The target is a YlxR family protein from Erysipelotrichia, or possibly one domain of it. The site spans a helix near the end of its chain, a strand, and loops that carry both polar and greasy side chains. The binder is an antibody Fv, made of heavy and light variable domains.

Target sequence: MAKLIYRQCVLTRQKQLRNTMFRIVRTPTREVKVDLTYSEKGRGCYLLKDKDVINKAQKKGLLERNLKVSDCQTIYDALLALLE

Starting design: VH: QVQLLESGGKLVKPGGSLRLSCAASGFTFSDYIMIWIRQAPGKGLEWISYISYEGDEKIYADSLMGRFTISRDNAKNSLYLQMNSLRTEDTAVYYCARLDPVMLHGVIVTNSIGHWGQGTLVTVSS VL: DIVMTQSPLSLPVTPGEPASISCRSSQSVLEGNSVKLIEWYLQKPGQSPQLLIYLASYRASGVPDRFSGSGSGTDFTLKISRVEAEDAGVYYCMQFDGGSRTFGGGTKVEIK

Every structure here comes from a model, and every effect on binding is predicted from those structures rather than measured. Numbering runs sequentially along each chain shown. Binder residues are marked heavy or light, and all others belong to the target.

At the start, the third heavy loop lies against the target helix from T74 to L82 and pairs its backbone with target V34. The second heavy loop meets target S39, E40 and K41, while the light chain touches target N19, L36, L82 and E84. Each step alters the running best, and its changes carry forward only if the prediction improves.

Step 1 is light L55F, at a leucine resting against target L82. One would expect this variant to bind more weakly than the starting design. The phenylalanine still meets L82, so the contacts don't explain the loss, though the ring may be an awkward fit.

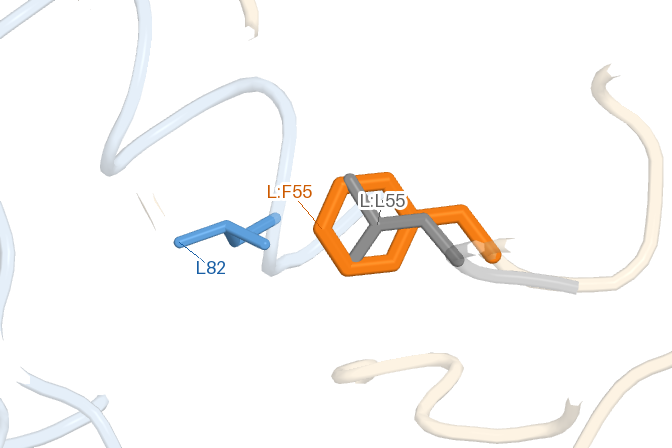
Light L55F beside target L82, with the old side chain gray, the new one orange and the target blue. The close-ups each come from a single predicted structure, whose polar contacts are dashed; a bond that most other predictions lack is treated as absent in the text.

Step 2 combines heavy Y53K, heavy V107M and light L37V. The tyrosine hydrogen-bonds to target E40, the valine nestles against T74, I75 and A78, and the leucine touches L36. Predicted binding strength shrinks sharply. The model cannot place this variant with confidence, so there are no new contacts to read and no single change to blame.

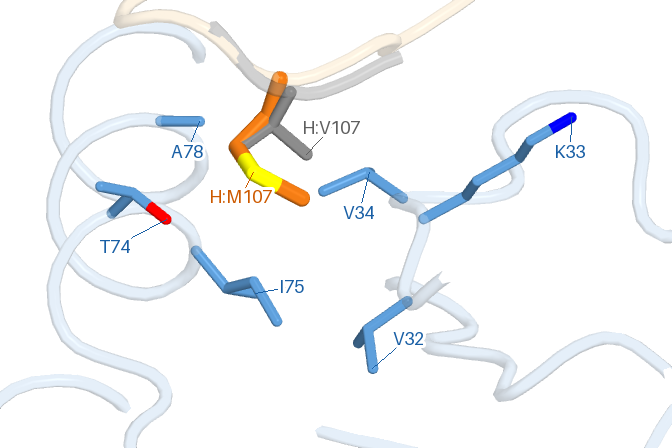
Heavy V107M among target V32, K33, V34, T74, I75 and A78.

Step 3 makes heavy V107L, at that same valine, along with light S34T and light G98V, where the old residues graze target K49 and T37 respectively. With these in the running best, modelled binding declines steeply. The leucine keeps I75 and A78 but trades T74 for V34, heavy H105 gains A78, and the light changes make only faint contacts. Both larger replacements for heavy V107 appear in poor variants, which suggests limited room, although neither is tested alone.

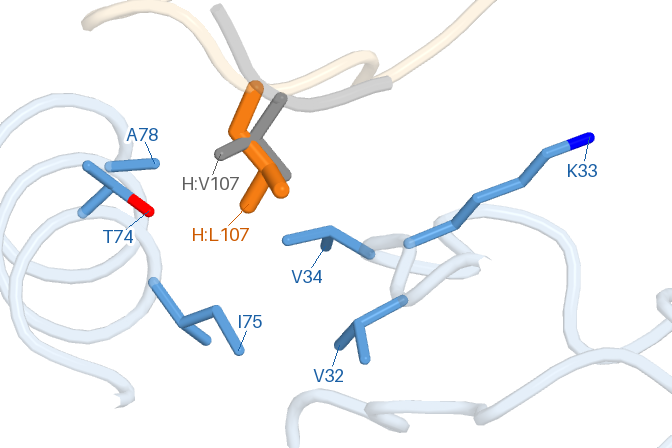
Heavy V107L among target V32, K33, V34, T74, I75 and A78.

Step 4 brings heavy N111D, light N33L and light K36R. The heavy asparagine has no steady partner, the light one leans on target N19, and the lysine lies against E84. This variant would be expected to bind less tightly. The aspartate finds no partner either, the leucine shifts to T20 with a backbone hydrogen bond to K49, and the arginine only skims L82 through E84. Losing the N19 and E84 packing may outweigh the gains.

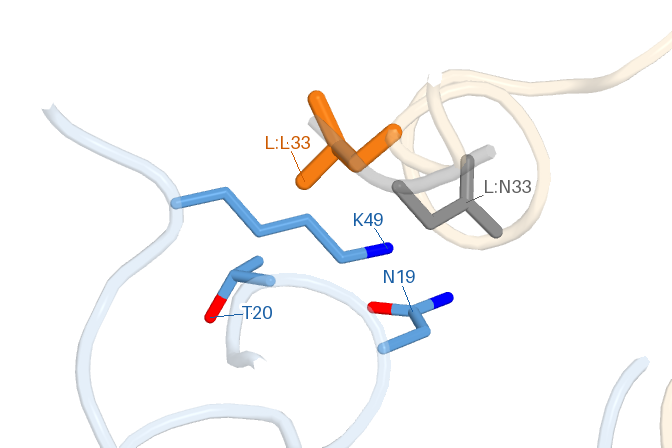
Light N33L with target N19, T20 and K49.

Step 5 is light L55S, again at the leucine beside target L82. Computed binding strength shrinks. Serine hardly reaches L82, and heavy H105 loses target D77, although heavy Y53 and heavy V107 add packing on E40 and K33. With both a ring and a small polar group faring worse, a medium-sized greasy side chain seems to suit this spot.

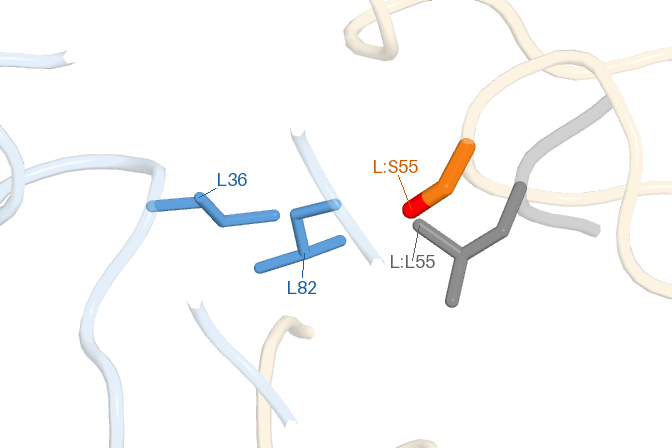
Light L55S with target L36 and L82.

Step 6 joins heavy I108T, heavy N111R and light K36R. The isoleucine lies against target K33 and pairs backbones with V34, the asparagine has no steady contact, and the lysine touches E84. Once these are introduced, predicted binding improves, and the variant becomes the running best.

The threonine preserves the isoleucine's contacts and adds a hydrogen bond to target E31. Heavy R111 forms a salt bridge with E40, despite sitting near the positive K33, while light R36 only brushes E84. The new bonds to the glutamates plausibly supply the gain, but the changes are not separated.

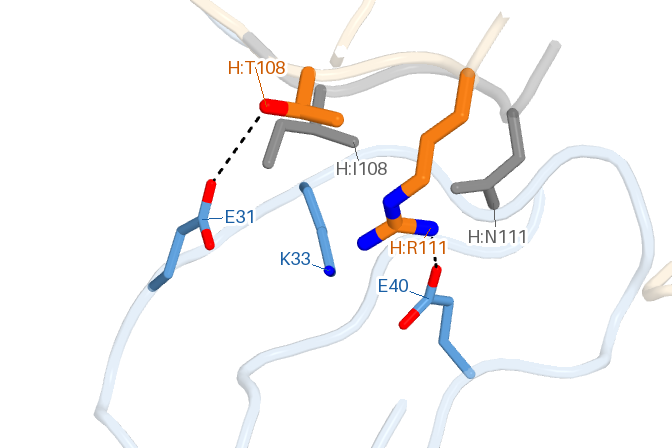
Heavy I108T and heavy N111R with target E31, K33 and E40.

Step 7 is heavy L104T, at a leucine that now rests on target L82. One would expect weaker binding than with the running best. The threonine touches both A78 and L82, and heavy H105 also picks up A78, so lost contacts are not the explanation. A hydroxyl may simply be a poor match for this nonpolar patch.

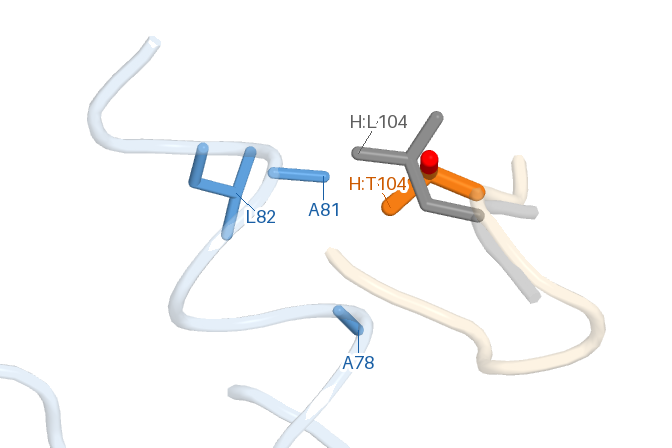
Heavy L104T with target A78, A81 and L82.

Step 8 is light Y58R, at a tyrosine that just reaches target A81. The predicted strength of binding grows, and the change carries forward. The arginine hydrogen-bonds to the backbone of A81. Carbonyl groups near the end of a helix often lack partners, which probably makes a long, positive donor welcome here.

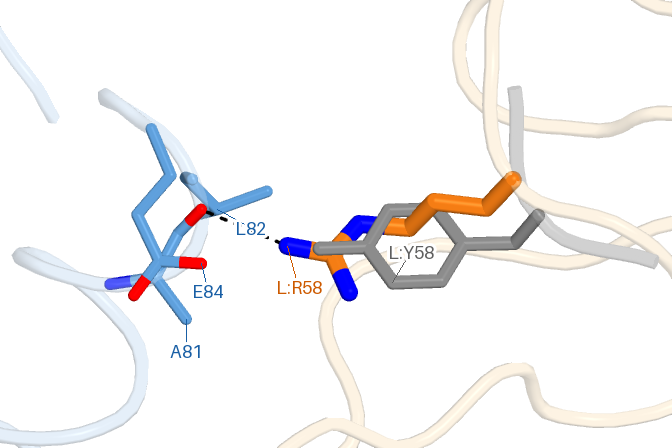
Light Y58R with target A81, L82 and E84.

Step 9 is light D97E, at an aspartate in glancing contact with target T37. Modelled binding holds about steady, and the running best stays as it is. The glutamate has no lasting contact with the target, suggesting that the original touch matters little.

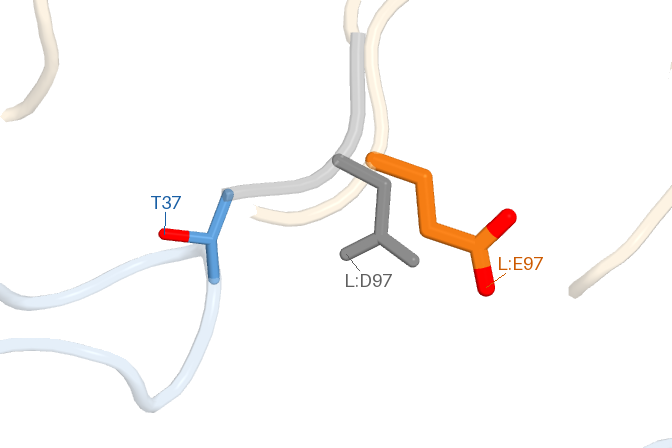
Light D97E with target T37.

Step 10 combines heavy L104R, heavy T108D and light S34T. The leucine sits on target L82, the threonine engages E31, K33 and V34, and the serine grazes K49. This variant would be expected to bind far more weakly. No reliable arrangement of the complex emerges. A charge on the greasy helix patch and an acid beside E31 are both plausible causes.

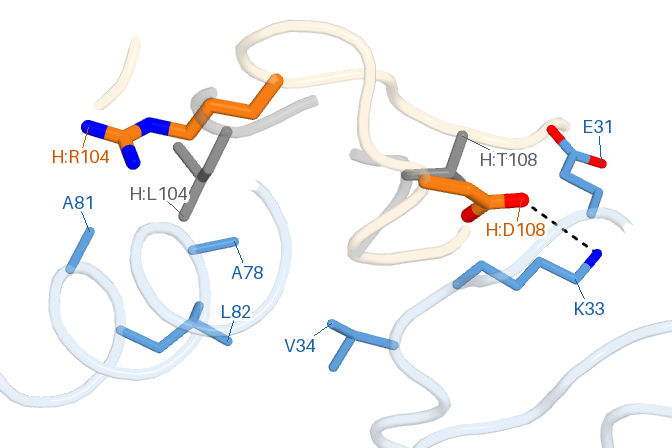
Heavy T108D and heavy L104R with target E31, K33, V34, A78, A81 and L82.

Step 11 makes heavy L104I, heavy H105F and light D97E. The old residues touch target L82, D77 and, faintly, T37, in that order. Computed binding strength grows, and all three changes enter the running best.

The isoleucine and phenylalanine keep those partners and each add target A78, while the glutamate again has no steady contact. Elsewhere, light N33 gains packing on N19 and heavy V107 loses it on K33. Since light D97E does little alone, the likely source is fuller nonpolar coverage of the helix by one or both heavy changes.

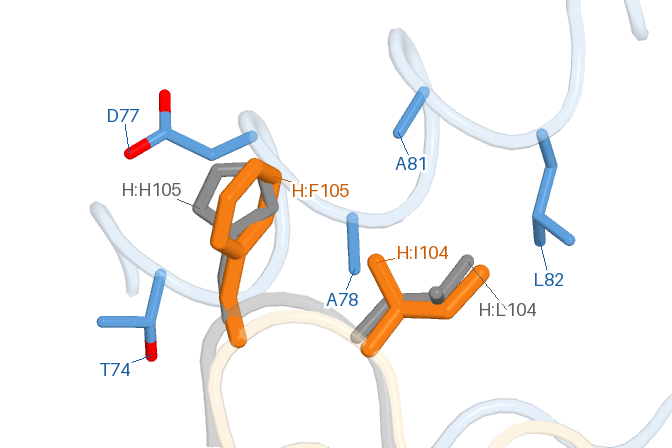
Heavy H105F and heavy L104I with target T74, D77, A78, A81 and L82.

Step 12 brings light L30D, light L55S and light F96V. The first leucine lies against target N19, the second now only skims L36 and L82, and the phenylalanine rests on T37. With these introduced, predicted binding declines sharply. The valine keeps T37, but the aspartate merely brushes L17, and the serine L82. Light N33 loses N19 and K49, and heavy T108 loses its bond to E31, though heavy Y53 gains one to E40. The disturbance seems to spread well beyond the changed positions.

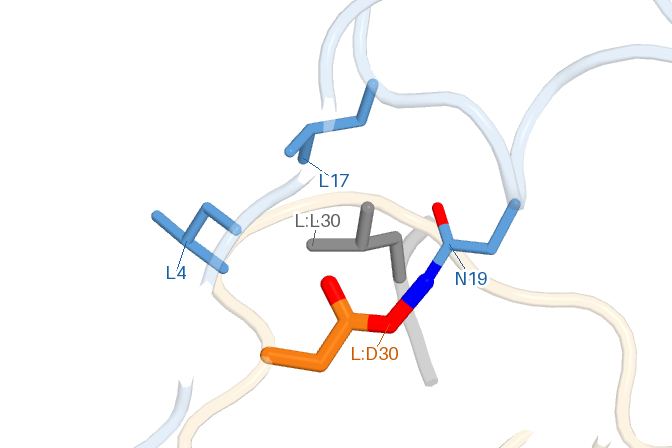
Light L30D with target L4, L17 and N19, the old binder overlaid on the new pose.

Step 13 joins heavy Y53A, heavy T108S and heavy V109N. The tyrosine now grazes target K33 and E40, the threonine holds E31, K33 and V34, and the valine sits against V34 and L82. One would expect much weaker binding. The model settles on no trustworthy placement. A polar amide between greasy target residues is a reasonable suspect, but the other changes may contribute.

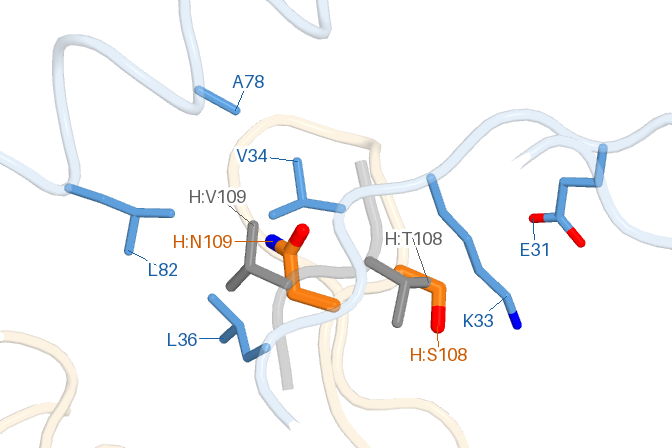
Heavy V109N and heavy T108S with target E31, K33, V34, L36, A78 and L82.

Step 14 makes heavy S30G, light V29S and light R36K, all at residues with no steady hold on the target. Modelled binding strength shrinks. The replacements have no steady contacts either, so direct interactions offer no explanation.

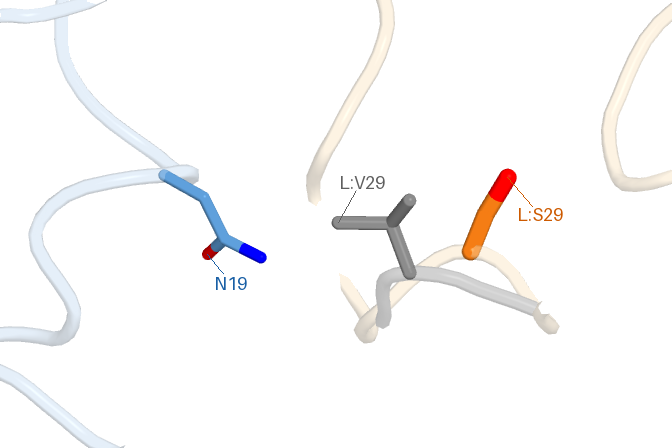
Light V29S with target N19.

Step 15 takes light V29S alone, at the valine that stays clear of the target. Predicted binding declines. The serine stays clear too, yet light N33 loses its packing on target N19, and light V35 on target F22. The valine probably supports the shape of the first light loop, and its removal could account for the previous result as well.

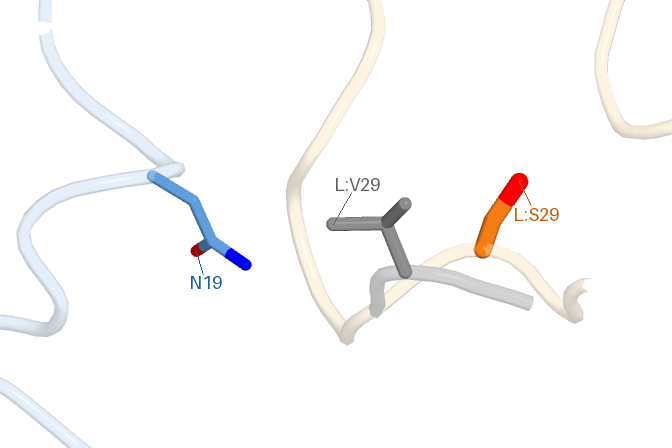
Light V29S near target N19.

Step 16 combines heavy T108V, light V29E and light L37I. The threonine engages target E31, K33 and V34, the valine has no partner, and the leucine rests on L36. This variant would be expected to bind far less tightly.

Heavy V108 keeps target K33 and V34 but has no hydroxyl for E31. The glutamate finds no partner, and the isoleucine scarcely reaches L36. Light L30 and light N33 also lose N19, and light R58 loses its bond to A81, while light L55 gains packing on L82. A missing hydrogen bond and an unsettled light loop may both play a part.

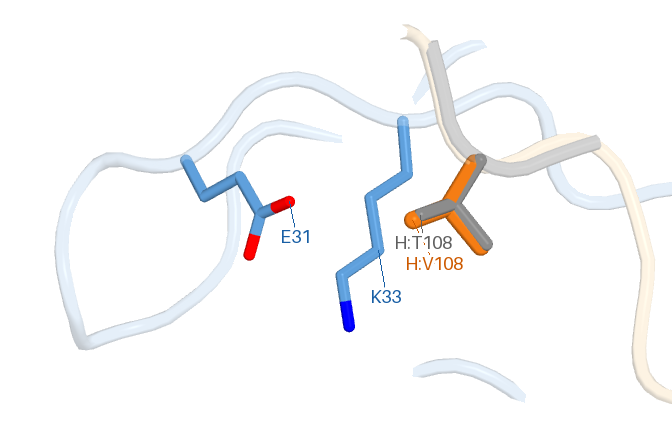
Heavy T108V with target E31 and K33.

Step 17 brings light G32L, light N33G and light L37Y. The glycine brushes target T20, the asparagine touches N19 and hydrogen-bonds to K49, and the leucine meets L36. Computed binding strength falls steeply, and the complex is too uncertain to show contacts. Moving a glycine and adding bulk could reshape the loop, though that is only an inference.

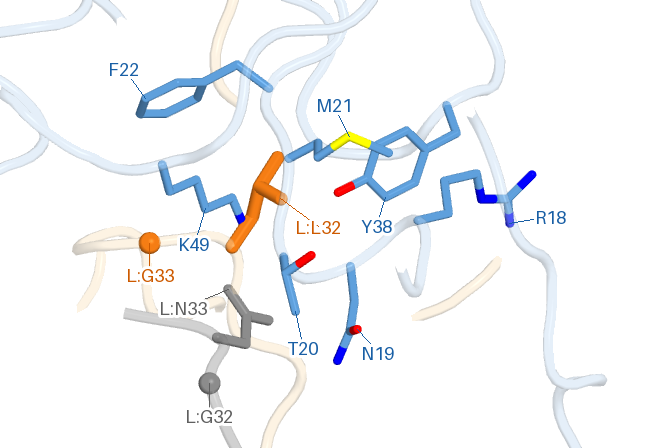
Light N33G and light G32L near target N19, T20, F22 and K49, the variant overlaid on the earlier design's pose.

Step 18 makes heavy D56E, heavy T110N and light L30P. The aspartate forms a salt bridge with target K41, the threonine grazes L36, and the leucine lies on N19. With these in place, predicted binding declines. The proline keeps N19 and the asparagine brushes T37, but the glutamate loses the salt bridge despite having the same charge. Side-chain length may matter there, although proline could also strain its own loop.

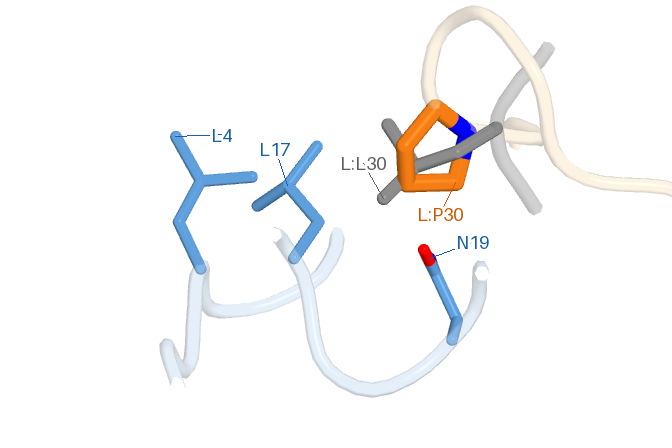
Light L30P with target L4, L17 and N19.

The best design overall is the one from step 11, predicted to bind far better than the start and modelled with a confident interface. It carries heavy L104I, H105F, I108T and N111R, together with light K36R, Y58R and D97E.

Final design: VH: QVQLLESGGKLVKPGGSLRLSCAASGFTFSDYIMIWIRQAPGKGLEWISYISYEGDEKIYADSLMGRFTISRDNAKNSLYLQMNSLRTEDTAVYYCARLDPVMIFGVTVTRSIGHWGQGTLVTVSS VL: DIVMTQSPLSLPVTPGEPASISCRSSQSVLEGNSVRLIEWYLQKPGQSPQLLIYLASRRASGVPDRFSGSGSGTDFTLKISRVEAEDAGVYYCMQFEGGSRTFGGGTKVEIK

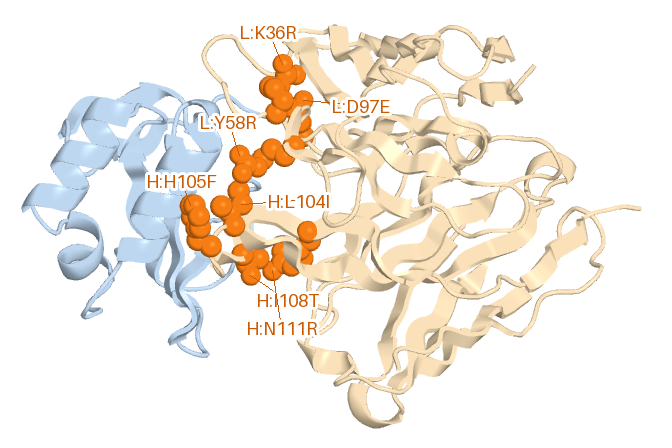
The whole final complex, with the target pale blue, the binder pale orange and the side chains that differ from the start as orange spheres.

For this target, the predictions favor a third heavy loop that is nonpolar where it faces the helix. Heavy I104, F105, V107 and V109 cover the surface around target A78 and L82, with branched aliphatic side chains and an aromatic ring. Beside that patch, they favor partners for the target's charges: heavy T108 offers a hydroxyl to E31 while pairing backbones with V34, heavy R111 reaches E40, and the short acid at heavy D56 meets K41. Most of these preferences come from grouped changes, so their individual weights are uncertain.

On the light chain, the clearest predicted gain is a long hydrogen-bond donor, light R58, at the backbone of target A81. The models also favor an intact first light loop, with light L30 and the polar light N33 at target N19, and the greasy light V35 and light L37 at target L36. Leucine is preferred at light 55, and light F96 covers target T37.

The predictions argue against polar or charged residues at heavy 104 and, less certainly, heavy 109. Extra bulk at heavy 107 and loss of threonine at heavy 108 appear only in variants that fare much worse. They also favor keeping light V29, which seems to hold its neighbors against the target without any steady contact of its own.